Q: How does a small helical protein grip a surface where greasy side chains lie among charged ones, so that covering the first means accommodating the second? The target is an ATP-dependent RNA helicase HrpB C-terminal domain-containing protein from Actinomycetota.

Target sequence: MQSVLGWDKSSQVDRLAPRSFQPPKGRPAEINYADPTVPTISVRVQHLFGVAKHPCVLDGRVPLRIQLLSPADRPIQVTADLPGFWSGSWADVRKDMAGRYPKHDWPVNPNA

Starting minibinder: MLLELLAVLMRAIDRRDTQMSVRTLWLIMGYVLENGDPNSEQFRTYMRLIQLMFEAARRGDFEDFRSINEEQIYLVRKAEAAQ

Predicted complex (target, then binder):
């Protein structure tokens, strides 16, 4: 009885500051709360195909900063606006990725 | 609200649960940023202690982490008693 409020607060931490984000493909991406003031994930860009809505924490109030990675885990670009990335920079990134990683599928419209 | 989160943090520190500690500390920082007056000495002190706790967590120094959180709790309780 005495720890019911404490249990509820721990559950609120799990809801408001979740441990990981699950992309449509691949393993869960751990959310890094430690270093920057903005929570960050690092995810291979092809694992985010089909994600039209930018992932957030704090019940949708804080967008995750996403470090987009190549298939070889090399940094490509950072974004807090994944829809904007798909409609903007993706065209150039796709050409570069298709040239470097020809065995991977690089759709023109990843949200089709 | 703040004292409750600091208590959750203390329990996570005592268990040496780094991930829960850092996630809870991030929420505490967000609360202070949202509700504090950035021109006040109280806000600057709270943010300094929070920064030191993030640094202790990065080093895995749970004794220092615990000591800083105790100081944070003391200052929050003192401020609430003065109201």
């Amino acid at each position: 009885m005495q720890s019911v409020l404490g249990w509820d607060k721990s559950s609120q931490v799990d809801r408001l500051a979740p441990r990981s984000f699950q992309p449509p493909k691949g393993r869960p991406a751990e959310i890094n709360y430690a270093d920057p003031t903005v929570p960050t994930i690092s995810v291979r860009v092809q694992h985010l195909f089909g994600v039209a809505k930018h992932p957030c924490v704090l019940d949708g109030r804080v967008p995750l900063r996403i470090q987009l990675l190549s298939p070889a885990d090399r940094p490509i670009q950072v974004t807090a606006d994944l829809p904007g990335f798909w409609s903007g920079s993706w065209a150039d990134v796709r050409k570069d990725m298709a040239g470097r990683y020809p065995k991977h599928d690089w759709p023109v419209n990843p949200n089709a | 609200m703040l004292l409750e989160l600091l208590a959750v943090l203390m329990r996570a520190i005592d268990r040496r649960d780094t991930q829960m500690s850092v996630r809870t500390l991030w929420l505490i920082m967000g609360y202070v940023l949202e509700n504090g007056d950035p021109n006040s000495e109280q806000f600057r002190t709270y943010m300094r202690l929070i920064q030191l706790m993030f640094e202790a967590a990065r080093r895995g120094d749970f004794e220092d982490f615990r000591s800083i959180n105790e100081e944070q709790i003391y200052l929050v309780r003192k401020a609430e008693a003065a109201q």

A: The binder's second helix lies across target V13, L16, A17 and Y33, with target D14 and R61 offering charges. Its first helix meets target K9, and its third meets the loop around target A34. All structures and binding effects here are computed, not measured.

Q: With that design as the baseline, does R23K+E34D+F54Y undermine what it does well?

A: Yes, severely, in the prediction, though the contacts hardly explain it. Binder K23 keeps arginine's salt bridge to target D14 and hydrogen bond to the A17 backbone, but packs against target V13 instead of R19. Binder D34 still pairs with target R61, and binder Y54 adds target P36.

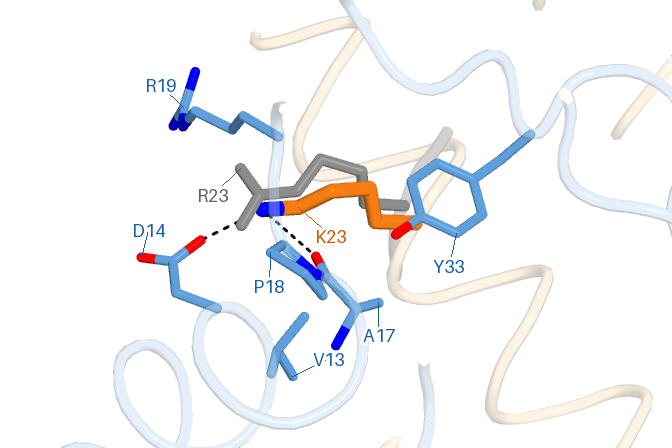
R23K beside target D14, A17 and R19, with the old side chain gray, the new one orange and target residues blue. Dashes in these pictures mark polar contacts in a single prediction; a bond that most other predictions lack is treated as absent in the text.

Q: How does R23W+R58Y alter the interaction?

A: It is predicted to be greatly diminished, with no reliable placement for the mutant. The binder's arginines pair with target D14 and D35 respectively, and neutral rings cannot replace those salt bridges.

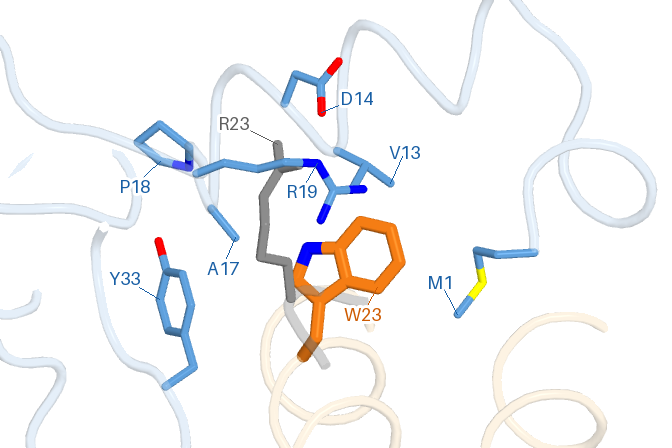
R23W among target D14, A17 and Y33.

Q: Would I regret ordering R23P+M29E+R58E?

A: Probably; predicted binding is far worse, and the pose is uncertain. Proline may distort the binder's second helix, while binder E58 would bring a negative charge toward target D35. Binder M29 only grazes target T37 in the baseline.

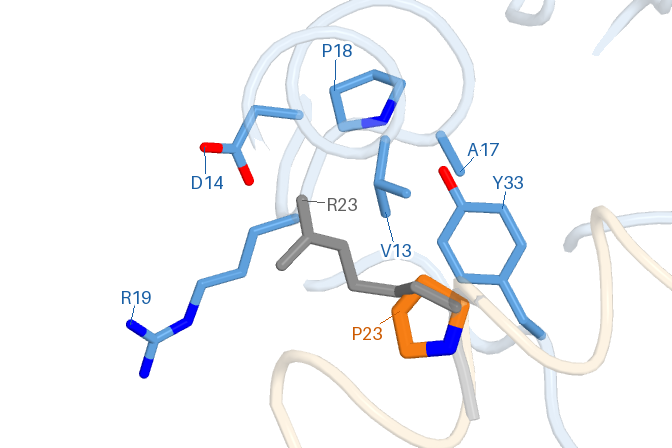
R23P overlaid on the baseline pose, near target D14, A17 and Y33.

Q: What does R23H+F54I do to the bound state?

A: The model strongly destabilises it and finds no convincing arrangement. Histidine, short and mostly neutral, is probably a poor partner for target D14, and isoleucine removes the binder's ring from target A34.

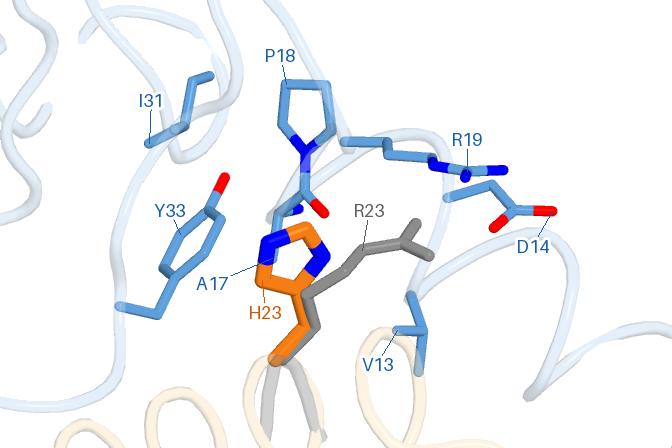
R23H superimposed on the baseline pose, beside target D14, R19 and Y33.

Q: Would E4R+M20V+F54V bind more weakly or more strongly?

A: Much more weakly, the prediction says, with no trustworthy pose. Binder E4's salt bridge to target K9 gives way to potential repulsion. The valines also shorten binder side chains that rest on target S10, V13 and A34.

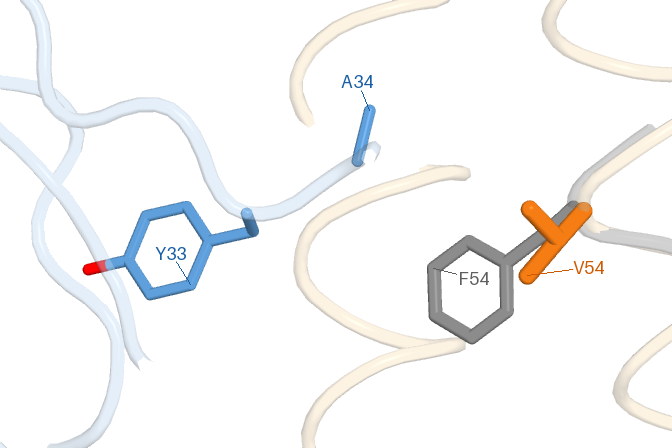
F54V laid onto the baseline pose, next to target Y33 and A34.

Q: Does R11Y+R23Y undercut the baseline?

A: Yes, heavily, according to the model, which cannot place it with confidence. Binder R11 only brushes target G6, so losing binder R23's charge and hydrogen bond is the likelier cause.

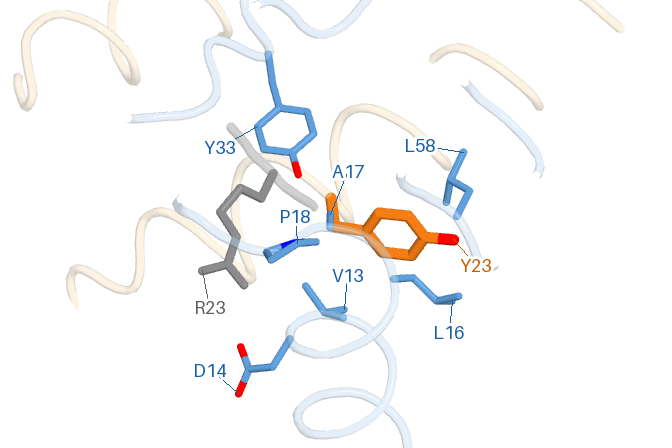
R23Y near target D14, A17 and Y33.

Q: How does L27A+M29I+E34D change the interaction?

A: The computed interaction is greatly diminished. Binder A27 retains target V13 and L16 but loses A17, and binder I29 makes no lasting contact. Binder D34 keeps its salt bridge, while binder W26 shifts from target A17 and V57 toward P36 and T37. Alanine may be too small for this hydrophobic patch.

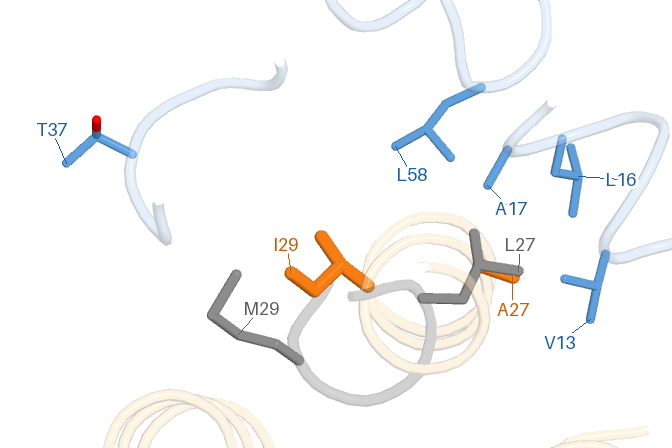
L27A and M29I with target V13, L16, A17 and T37.

Q: Is E4V+L5M+M29L an order I'd regret?

A: Probably; modelled binding falls sharply and no dependable pose emerges. Binder L5 and M29 scarcely meet the target in the baseline, so suspicion falls on removing binder E4's charge from beside target K9.

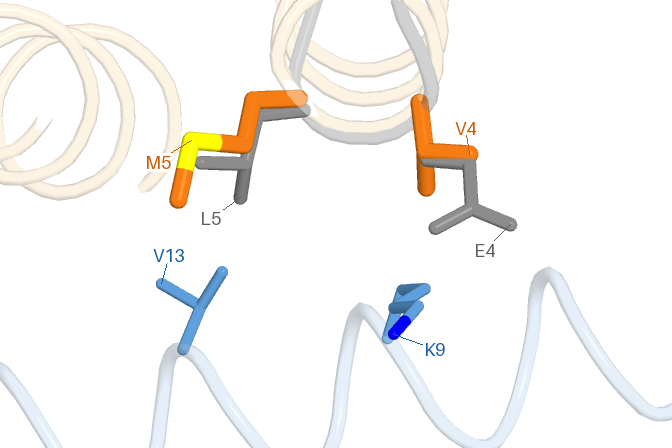
E4V and L5M overlaid on the baseline pose, by target K9 and V13.

Q: How would you characterise the bound state with T24A+E34D+F54M?

A: Strongly destabilised, in the prediction. Binder position 24 still only skims target V13, and binder D34 holds target R61. But binder M54 and V22 both lose target A34, suggesting that a flexible chain supports this loop less well than a ring.

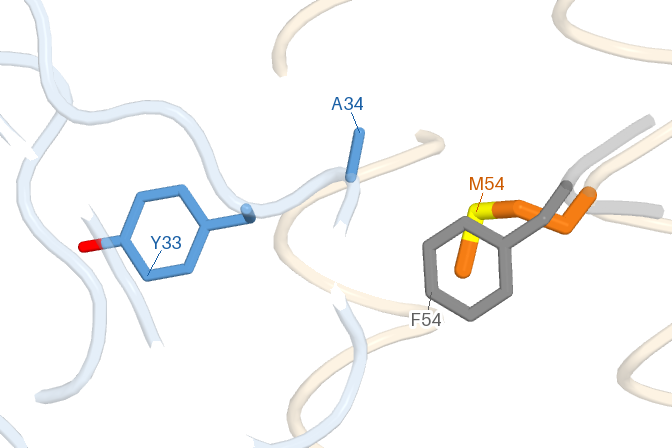
F54M beside target Y33 and A34.

Q: Would R11K+F54Y bind more weakly or more strongly?

A: Probably neither; the predictions are roughly equal, so the baseline stays. Binder K11 gives up a faint touch on target G6, while binder Y54 keeps target A34 and adds P36. Tyrosine seems tolerated, making it an unlikely culprit in the first mutant.

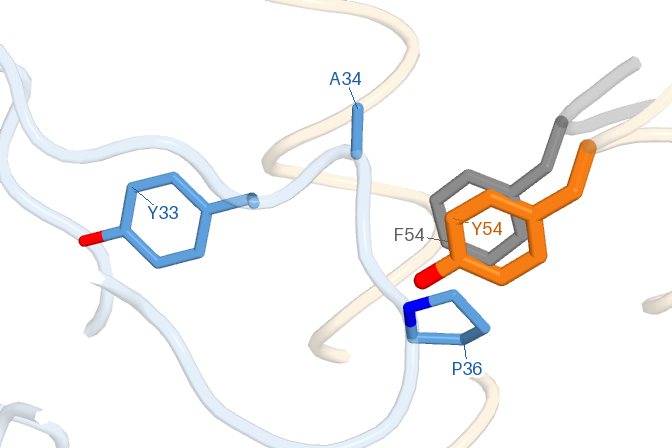
F54Y with target Y33, A34 and P36.

Q: Does L5Y+V22F undermine the baseline?

A: No, it is predicted to build on it, and it becomes the new baseline. Binder L5 barely reaches target V13, whereas Y5 packs against target K9. Binder F22 covers target Y33 and A34 as valine did, with a broader face. Binder W26 gains target P36 and a hydrogen bond to the Y33 backbone, while binder Q19 loses its bond to target E30. The rings plausibly improve packing, but their contributions cannot be separated.

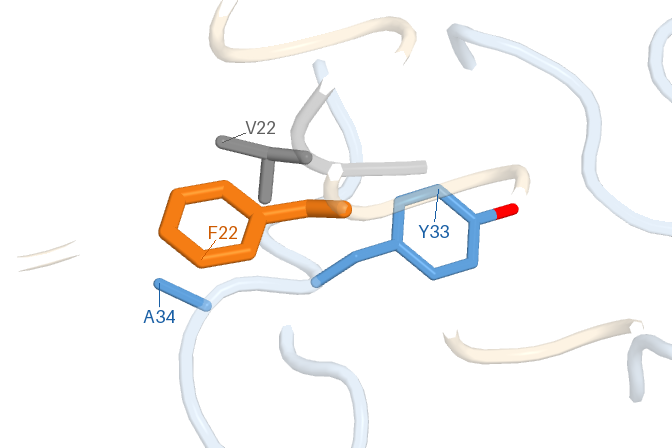
V22F against target Y33 and A34.

Q: What does E4D+F22P+R58S do to the interaction?

A: It is diminished in the model. Binder D4 still touches target K9 but loses the salt bridge, and binder P22 keeps little of phenylalanine's packing. Binder S58 drops the hydrogen bond that arginine now makes to the target A34 backbone. All three shorter side chains may lack reach.

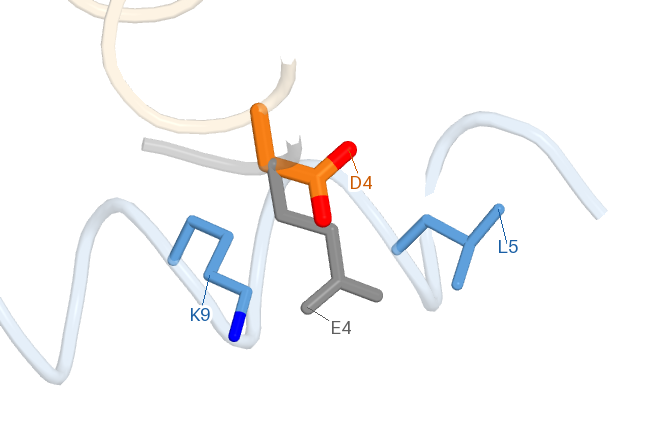
E4D near target L5 and K9.

Q: Would I regret ordering E34D+Q51R?

A: Not really; predicted binding is about the same, and the baseline stands. Binder D34 preserves the salt bridge to target R61, and binder R51 loses only a glancing contact with target P36. Either acid seems acceptable, which points, by inference, to R23K as the first mutant's problem.

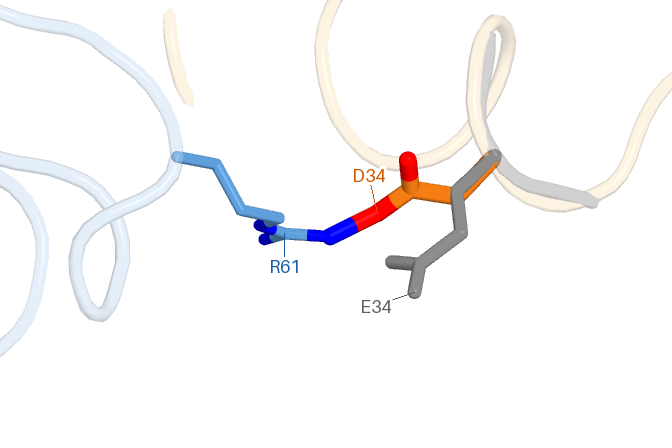
E34D with target R61.

Q: How does F22N+M29V+F54W affect the bound state?

A: It is predicted to be strongly destabilised. Binder N22 and W54 both lose target A34, binder V29 loses target P36, and binder R58's backbone bond to target A34 disappears. The grip on this loop apparently depends on shape, not simply on having a large ring.

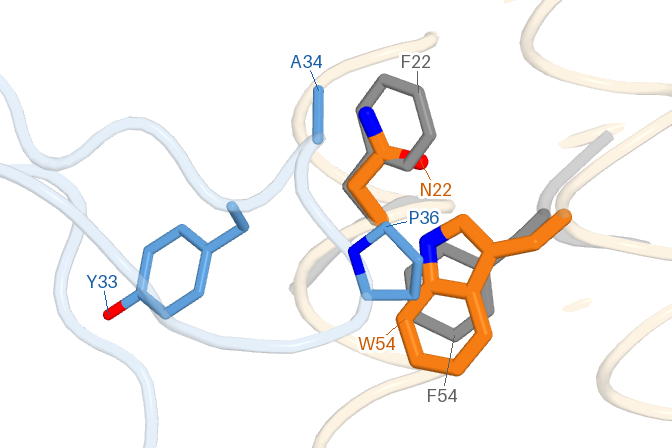
F54W and F22N around target Y33, A34 and P36.

Q: Would Q19N+M20K+L27V bind more weakly or more strongly?

A: More strongly, by prediction, and it becomes the baseline. Binder K20 keeps methionine's packing on target V13, adding a hydrogen bond to target S10 and a salt bridge to D14. Binder N19 hydrogen-bonds to target R19, where glutamine only grazed target E30. Binder V27 keeps target V13 and L16 but not A17. Lysine's greasy stem and charged tip seem well suited here, though no edit is isolated.

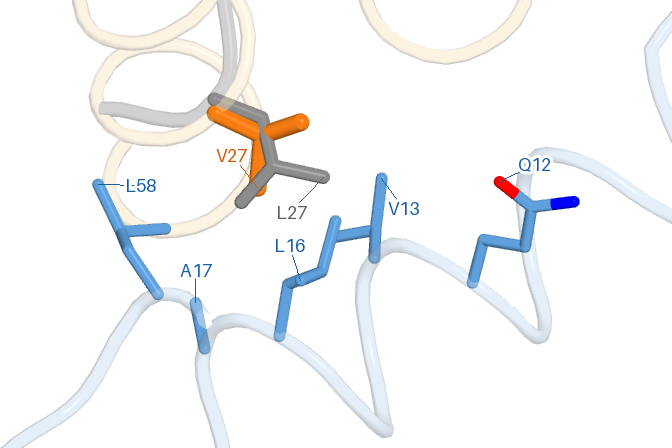
L27V beside target V13, L16 and A17.

Q: Does Y5W+V27L undermine that baseline?

A: Yes, the prediction is worse. Binder W5 keeps target K9 but trades V13 for Q12, and binder R11 loses a hydrogen bond to the target L5 backbone. Binder L27 adds target A17 and L58, so extra contact does not guarantee improvement. The larger ring may unsettle the first helix.

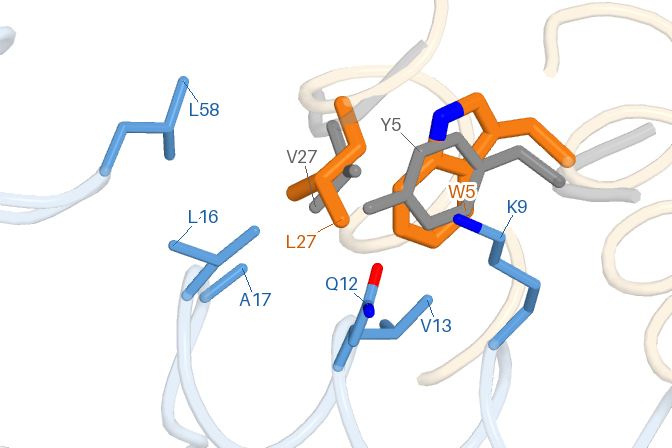
V27L and Y5W with target K9, Q12, V13, A17 and L58.

Q: How does W26M+F54Q+R58W alter the interaction?

A: The modelled interaction is diminished. Binder M26 shifts toward target A17, V57 and L58, losing tryptophan's hydrogen bond to the target Y33 backbone and its packing on T37, V38, P39 and V62. Binder Q54 trades packing on target A34 for a hydrogen bond to D35, while binder W58 keeps arginine's contacts. Losing the broad indole at position 26 is a plausible cause.

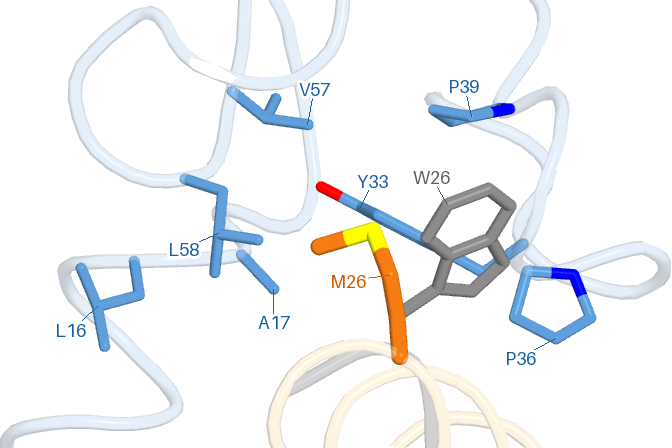
W26M among target A17, Y33, P36, P39 and L58.

Q: Is R11K+N19Q something I'd regret ordering?

A: Not really; predicted binding is essentially unchanged, so the baseline stays. Binder K11 loses hydrogen bonds to the target L5 and G6 backbone, and binder Q19 loses the bond to target R19. These contacts appear dispensable.

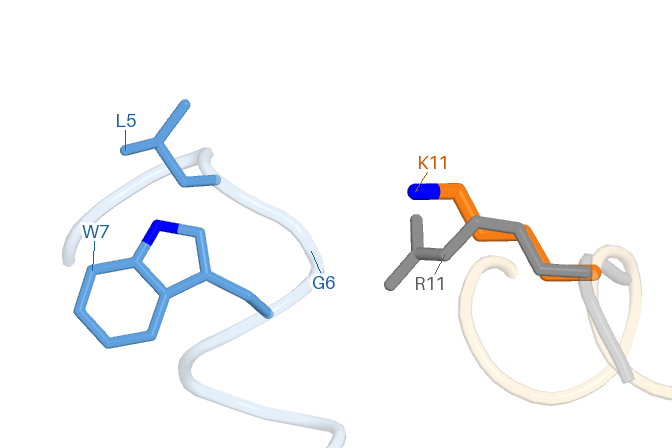
R11K near target L5, G6 and W7.

Q: Which design comes out best overall?

A: The one carrying L5Y+V22F and Q19N+M20K+L27V. It has a confidently modelled interface and is predicted to bind far better than the start.

Final sequence: MLLEYLAVLMRAIDRRDTNKSFRTLWVIMGYVLENGDPNSEQFRTYMRLIQLMFEAARRGDFEDFRSINEEQIYLVRKAEAAQ

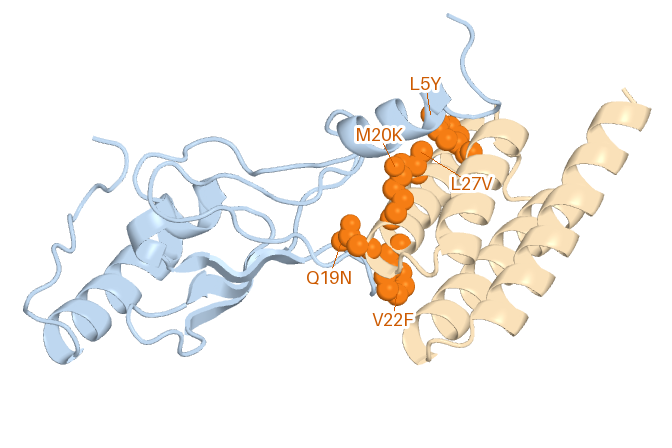
The final complex, with the target pale blue, the binder pale orange and side chains that differ from the start as orange spheres.

Q: What does this target want from a binder?

A: The predictions favor a second helix combining packing with well-placed charges, though every mutant mixes edits, so individual roles are inferred. Binder R23 pairs with target D14 and bonds to the A17 backbone; every mutant replacing it fares far worse, even with lysine. Binder K20 also meets target D14, binder W26 spreads over target Y33 and the following loop, and binder V27 covers target V13 and L16.

Around that core, they favor binder F22 and phenylalanine or tyrosine at 54 against target A34, binder E4 and Y5 beside target K9, and either acid at binder 34 for target R61. Binder positions 11 and 19 tolerate conservative swaps. They disfavor proline in the second helix, removing the acid at binder 4, stripping the rings from binder 22, 26 or 54, and assuming that a bigger side chain fits better.